# Side-chain chemistry at a minibinder interface with a bacterial methyltransferase

The starting design is an 84-residue helical minibinder that lays its first two helices against a bacterial methylated-DNA--protein-cysteine methyltransferase, a DNA repair protein.

Target: MIPTLFYTTTSSPLGGITLVASEKGLAGLYLEGQKHWPKDAHLWLRQDDTTRFDPALHALAKYFMGKRLDFDLPLDLVTGTAFQQQVWQALQEIPAGQTWTYGQLAERLGTPAAVRAIGAAVGRNPLSIIIPCHRVIGSSGSLTGYAGGLERKQWLLEHEGVTLPMS

Starting binder: MSDDELEDFLLEMGRRLAERINATDDPETRRLLQELFVRIKEFYRRLSRAESEEERRREAEEFEEYLRRAGRRIEEEERRARRQ

The predicted pose of the binder on its target:
């Protein structure tokens, strides 16, 4: 059964943001122009004049002003496989101001041999910023990749107080 | 002004700046707006950490002065960009 999805848009220092929700909770946050935009986005129902998105919009405003750097919002991860959902849930354990390596994430998940599969799941995160895949970096401290682009990843990490080495 | 009213005011300023940042086609105007966004964030942080009323007043006075200069600079750049 595929739930009905609703969406709205808002502005941010990182460009336009599209928020997606089901009746169960927030199902997506997509940065303008990012990779892995859902193919079924044309089916989403626009809702700009309801209270559905108010908690997420308020939390994002606080995030970008630096008041609160972590989120506590109901999420609906129905679009992910069981494996993807486990990865995305583990990402939420990384506190603002910290980073984990992909290897550390694999160890947390108890599947150190699955680092490539974990990396792929991280890249398919449906809730940019709220599920903090930007907090996962390479073992050398390199940013490696981000669906929203490395400039946005750097911005988010610096915004959260992470000092990044060059190269 | 209460702490809640100040927070609402600063969040609304940030929201309106983000709209302007996303809407402008002029790179220099965008840069100036982004600088202002960062400065408002820093003001909010410093004000939240201030330990005395005198310190809060000093931060507010410095911020107001900055806003006037930044506002004038942004208006000048927007006017210049429209003449092109």
């Amino acid at each position: 059964m595929i739930p009905t999805l609703f969406y709205t848009t808002t502005s941010s220092p990182l460009g336009g943001i599209t928020l997606v929700a089901s009746e169960k909770g927030l199902a997506g946050l997509y940065l303008e122009g990012q990779k892995h935009w859902p193919k079924d986005a044309h089916l989403w129902l626009r809702q700009d004049d309801t209270t559905r998105f108010d908690p997420a919009l308020h939390a994002l405003a606080k995030y970008f002003m630096g008041k609160r750097l972590d989120f506590d919002l109901p999420l609906d991860l129905v679009t992910g496989t069981a494996f993807q959902q486990q990865v995305w849930q583990a990402l939420q354990e990384i506190p603002a101001g910290q980073t984990w390596t992909y290897g550390q994430l694999a160890e947390r998940l108890g599947t150190p041999a699955a680092v490539r599969a974990i990396g792929a799941a991280v890249g398919r995160n449906p809730l940019s910023i709220i599920i903090p895949c930007h907090r996962v970096i390479g073992s050398s401290g390199s940013l490696t990749g981000y669906a929203g682009g490395l400039e946005r990843k750097q911005w988010l990490l610096e915004h959260e107080g992470v000092t990044l080495p060059m190269s | 002004m209460s702490d809640d009213e100040l927070e609402d005011f600063l969040l609304e300023m940030g929201r309106r700046l983000a709209e302007r940042i996303n809407a402008t086609d002029d790179p220099e105007t965008r840069r100036l707006l982004q600088e202002l966004f960062v400065r408002i964030k820093e003001f909010y942080r410093r004000l939240s950490r201030a330990e005395s009323e005198e310190e809060r007043r000093r931060e507010a006075e410095e911020f107001e002065e900055y806003l006037r200069r930044a506002g004038r600079r942004i208006e000048e750049e927007e006017r210049r960009a429209r003449r092109q």

All structures and binding outcomes here are computed predictions, with no affinity measurements behind them.

On helix 1, binder L11 rests on target A61, K62 and M65, while binder A18, E19 and N22 meet the stretch from target S11 to G15. On helix 2, binder F37, I40, K41 and Y44 surround target M65, with F37 also reaching target P13 and F64, K41 reaching H159, and Y44 reaching K67. Each mutant is built on, and compared with, the current lead, the best design so far.

## Around target S11 and P13

When L10V and F37W are introduced, the predicted complex is weaker. Binder position 10 still only grazes target M65, and W37 keeps the phenylalanine's partners, target P13, F64 and M65. Binder E7 gains a salt bridge to target K62, but binder N22 loses its hydrogen bond and packing with target S11. The larger ring may shift the pose, although neither mutation is tested alone.

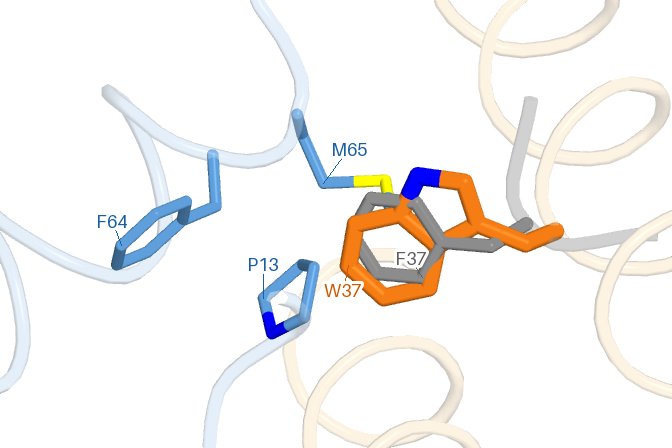
F37W beside target P13, F64 and M65, with the old side chain gray, the new one orange and target residues blue. In every panel, a dashed line is a polar contact in that particular model; the text goes by what most predictions agree on, which may be fewer bonds.

The A18S/N22S mutant is predicted to bind far less tightly than the current lead. Binder S18 keeps the alanine's contacts. Binder S22 still hydrogen-bonds to target S11, but leaves G15 and trades the backbone bond to S12 for one to G16. Binder I21 and Q34 pick up target P13, while binder I40 loses target M65. The shorter serine at 22 may be unable to hold the loop as asparagine does.

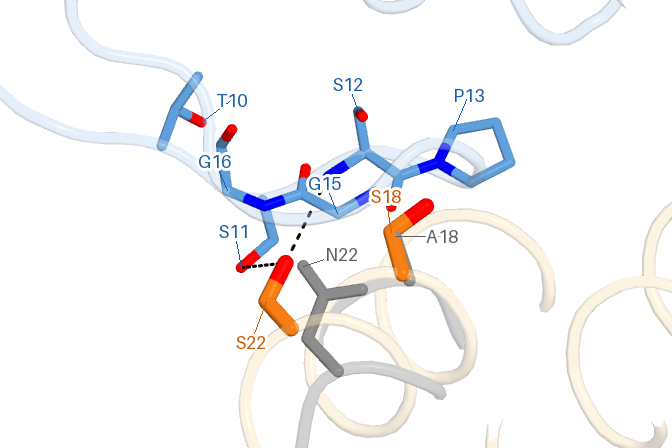
A18S and N22S beside target T10 to P13, G15 and G16.

Under Q34M, predicted affinity moves upward, and this mutant becomes the current lead. Binder Q34 makes no stable contact, whereas M34 lies against target P13 and W155. A flexible nonpolar chain probably suits these rings better than a polar amide does.

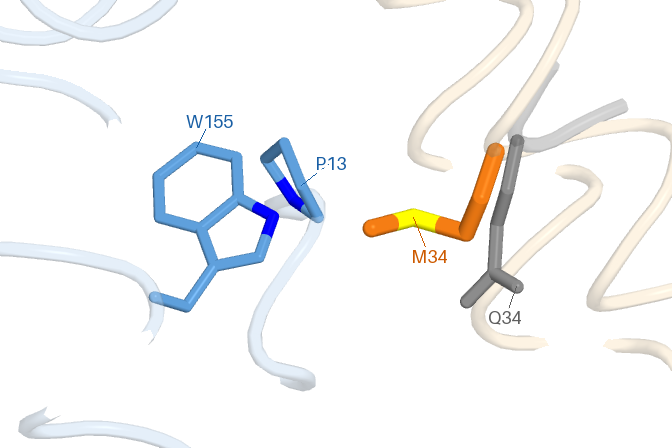
Q34M beside target P13 and W155.

With E19P and I40T, predicted binding goes down sharply, and no reliable pose emerges. In the lead, binder E19 rests on target S11 and binder I40 on target M65. Proline could distort helix 1, and threonine offers less nonpolar surface, so either may be responsible.

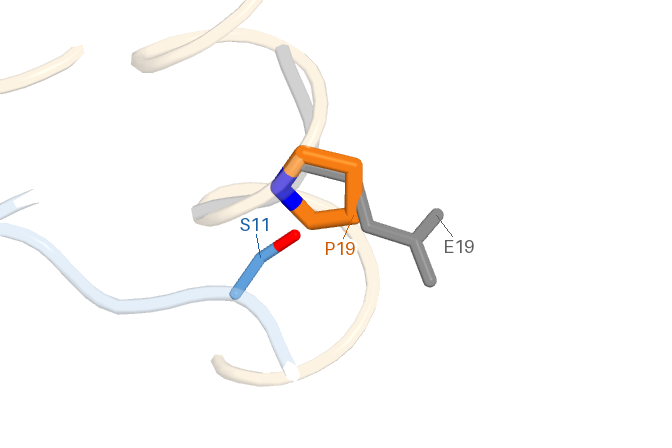
E19P beside target S11.

## Target M65 and its neighbors

E7K with L10Y may render the binder far less potent at binding, and its placement becomes uncertain. Originally binder E7 lightly touches target K62 and K67, and binder L10 brushes target M65. A positive charge near those lysines could be repelled, while tyrosine may be awkwardly large.

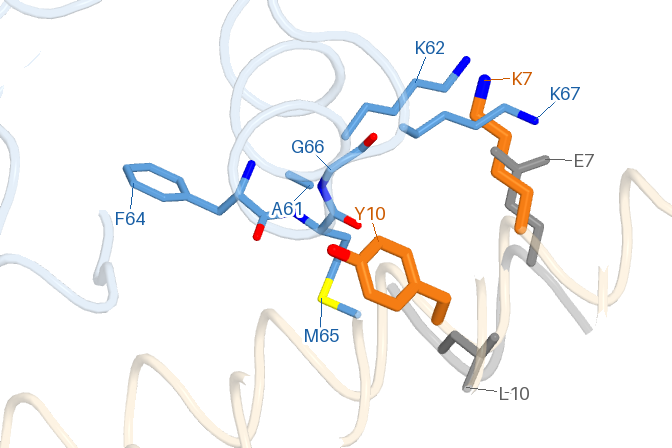
E7K and L10Y, laid onto the earlier pose, near target K62, M65 and K67.

When R15Q and Y44M are introduced, the modelled complex is tighter, and both are carried forward. Binder R15 has no lasting partner, but Q15 hydrogen-bonds to target T10 and the backbone of S11. At binder position 44, the tyrosine leans on target K67 in the lead, and methionine settles on target M65 instead. Binder L11 loses target A61. The new hydrogen bonds and nonpolar packing could both contribute.

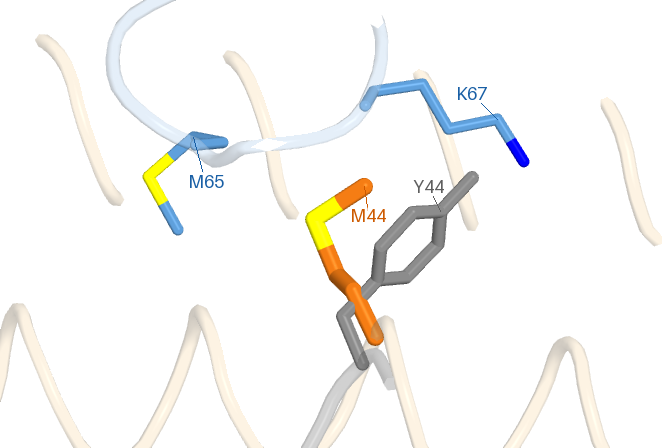
Y44M beside target M65 and K67.

The D8E/M44F mutant is predicted to bind about as tightly as the current lead, and is not retained. Binder E8 hydrogen-bonds to target H58, where the shorter aspartate has no steady contact. Binder F44 adds target K67 to M65, while binder E7 stops packing against K67. The added contacts bring no evident net benefit.

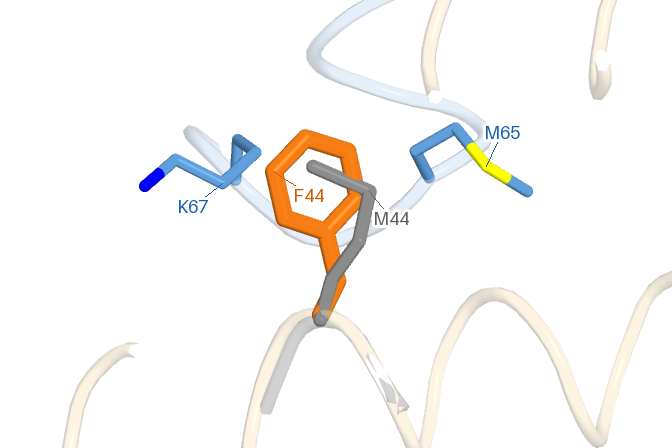
M44F beside target M65 and K67.

Under G14I and A18F, computed affinity moves steeply downward. Binder I14 presses on target M65, which glycine hardly reaches, and binder F18 adds target P13 and F64 to the alanine's S11 and S12. Binder L11 regains target A61. However, binder E19 loses target S11, and binder F37 and I40 both lose target M65. Bulk at these small positions plausibly pushes established contacts apart.

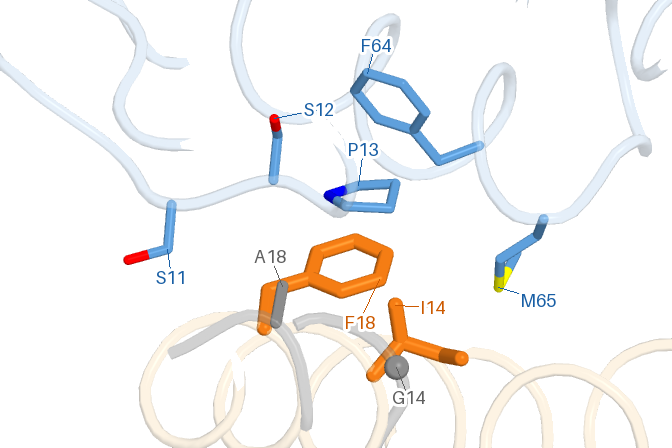
G14I and A18F beside target S11, S12, P13, F64 and M65.

With I40F and K41F, predicted binding falls greatly, and the model finds no dependable pose. In the lead, both binder positions touch target M65, and K41 also packs against and hydrogen-bonds to target H159. Phenylalanine cannot supply that bond, and adjacent rings may crowd M65.

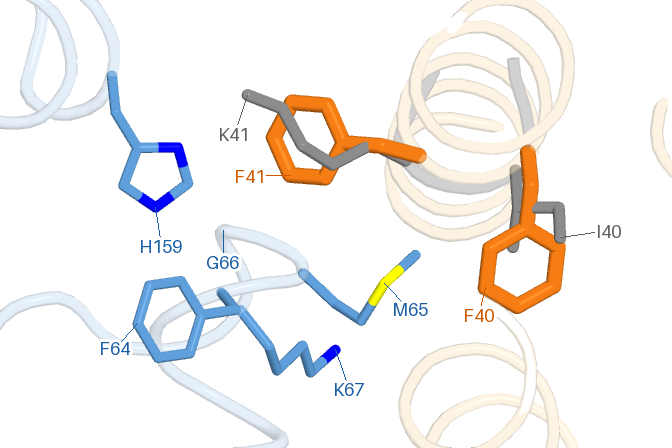
I40F and K41F, laid onto the earlier pose, near target F64, M65, K67 and H159.

## Polar contacts along helix 1

E7F with N22L may leave the binder much less potent at binding, with no trustworthy pose. In the current lead, binder E7 forms a salt bridge with target K67, and binder N22 hydrogen-bonds to target S11 and the S12 backbone. Neither nonpolar side chain can replace these interactions.

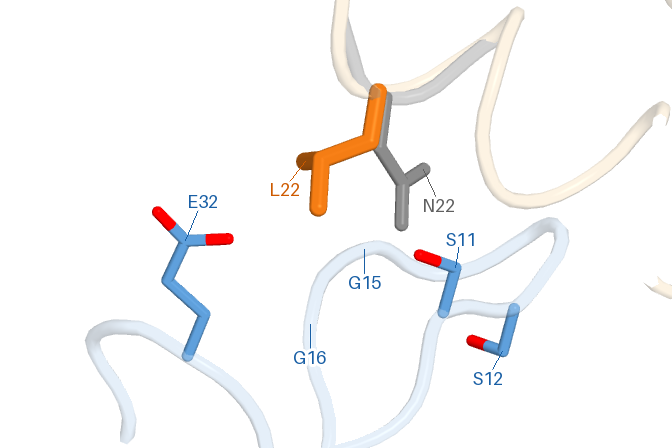
N22L, laid onto the earlier pose, near target S11, S12, G15 and G16.

When E7P and Q15L are introduced, the predicted complex is far weaker and its geometry unresolved. Proline removes the charge that pairs with target K67 and may disturb helix 1. Leucine lacks the amide through which binder Q15 bonds to target T10 and S11.

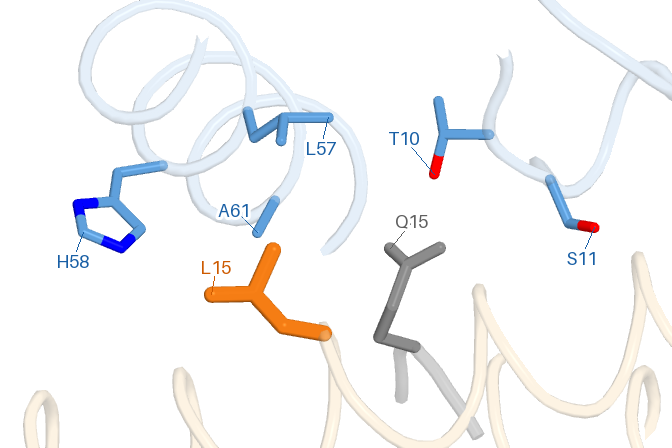
Q15L near target T10, S11, L57, H58 and A61.

The E7L/N22L mutant is expected to bind much less tightly than the current lead, again without a settled pose. Leucine resembles asparagine in shape, but would leave target S11 and S12 without that hydrogen-bonding partner. Because the salt bridge from binder E7 is also removed, the loss cannot be assigned to position 22 alone.

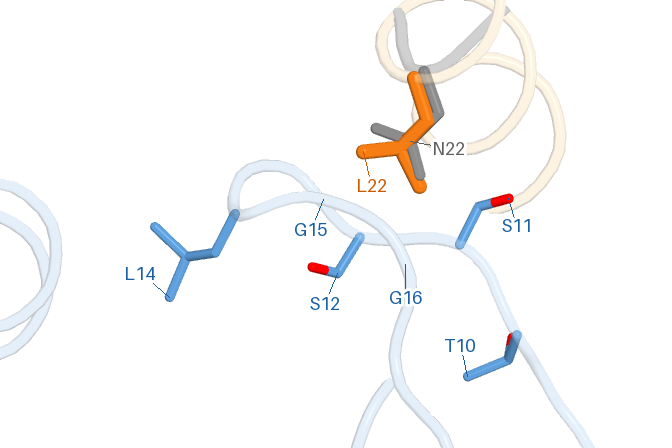
N22L, laid onto the earlier pose, near target T10, S11, S12 and G15.

## The nonpolar patch and its periphery

Under I21M and I40L, modelled affinity moves upward, and this mutant becomes the current lead. Binder M21 reaches target P13, whereas isoleucine makes no consistent contact. Binder L40 rests on target M65, as I40 does. The longer methionine may cover the proline better, though leucine's different branching and higher helix propensity could also help.

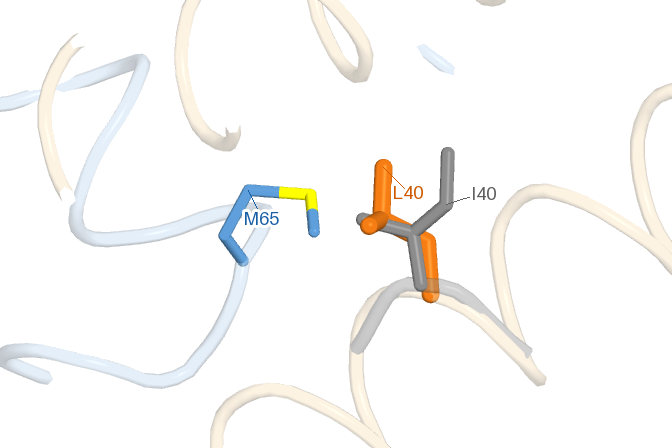
I40L beside target M65.

With L11K and F37Y, predicted binding drops sharply, and the binder cannot be placed with confidence. Binder L11 normally lies against target K62 and M65, and binder F37 against target P13, F64 and M65. Lysine would bring like charges together, and tyrosine would put a hydroxyl into a nonpolar patch.

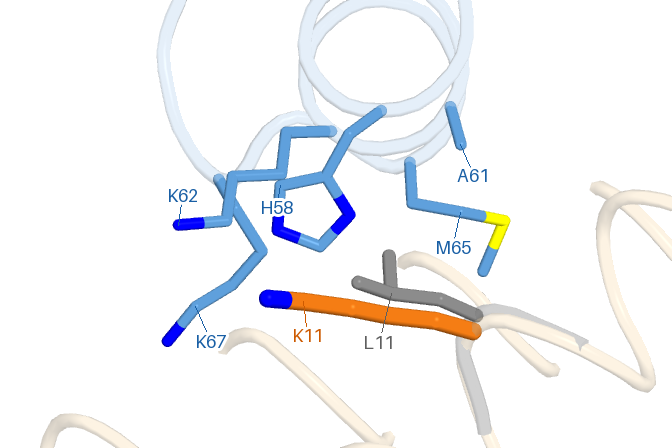
L11K, laid onto the earlier pose, near target A61, K62, M65 and K67.

E35Q with S48Q may leave the binder about as potent at binding as the current lead, which is kept. Binder position 35 stays clear of the target, and position 48 only skims target K67 with either side chain, consistent with a minor role for both.

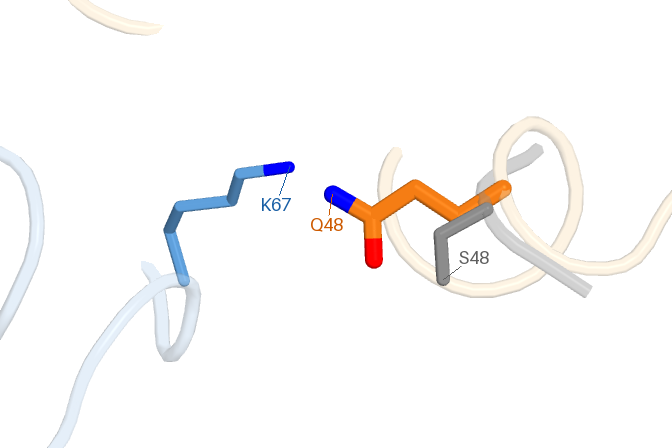
S48Q beside target K67.

When F9M and E64K are introduced, the predicted complex is essentially no different, and neither is carried forward. Binder positions 9, on helix 1, and 64, on helix 3, have no steady target contact before or after, which probably explains why even a charge reversal is tolerated.

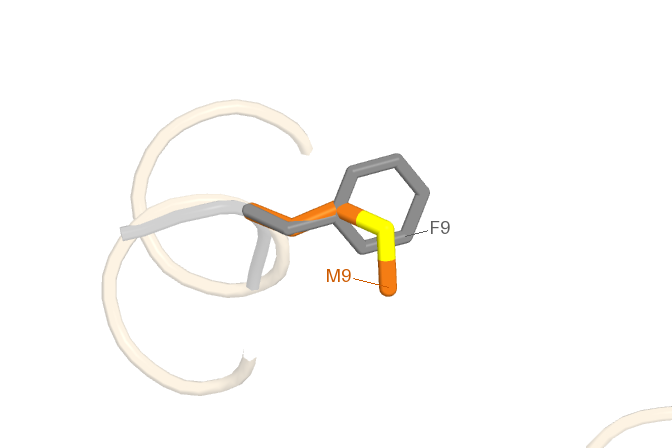
F9M, with no target residue close enough to be drawn.

The Q15Y/K41V mutant is predicted to bind far less tightly than the current lead, and yields no credible pose. Tyrosine replaces the amide bonded to target T10 and S11 with a bulky ring. Valine is probably too short to span target M65 and H159, and its side chain cannot hydrogen-bond.

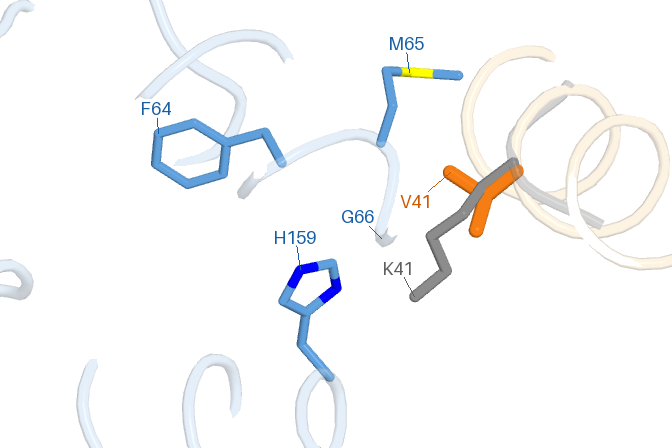
K41V, laid onto the earlier pose, near target F64, M65 and H159.

## What the target asks of a binder

The best design carries R15Q, I21M, Q34M, I40L and Y44M. It is predicted to bind far better than the starting design, with a confidently modelled interface.

Final binder: MSDDELEDFLLEMGQRLAERMNATDDPETRRLLMELFVRLKEFMRRLSRAESEEERRREAEEFEEYLRRAGRRIEEEERRARRQ

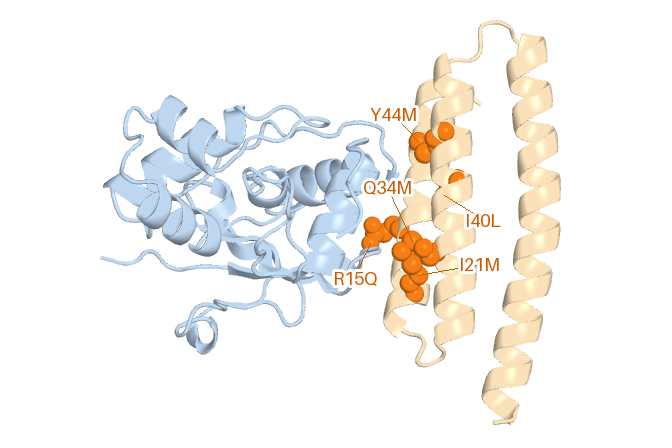
The final complex, with the target pale blue, the binder pale orange and side chains that differ from the start as orange spheres.

The predictions favor nonpolar coverage of target P13 and M65. Binder M21 and M34 cover the proline, binder L11, L40 and M44 surround the methionine, and binder F37 spans both along with target F64. Only Q34M is tested alone, so the other preferences are inferred from paired mutations and their contacts.

Around this patch, the predictions favor specific polar partners: binder Q15 for target T10 and S11, binder N22 for target S11 and S12, binder K41 for target H159, and acidic binder E7 near target K67. They also favor keeping binder G14 and A18 small. They argue against proline in helix 1, added positive charge near target K62 and K67, a larger or more polar ring at binder position 37, and trading the hydrogen-bonding side chains for hydrophobic ones.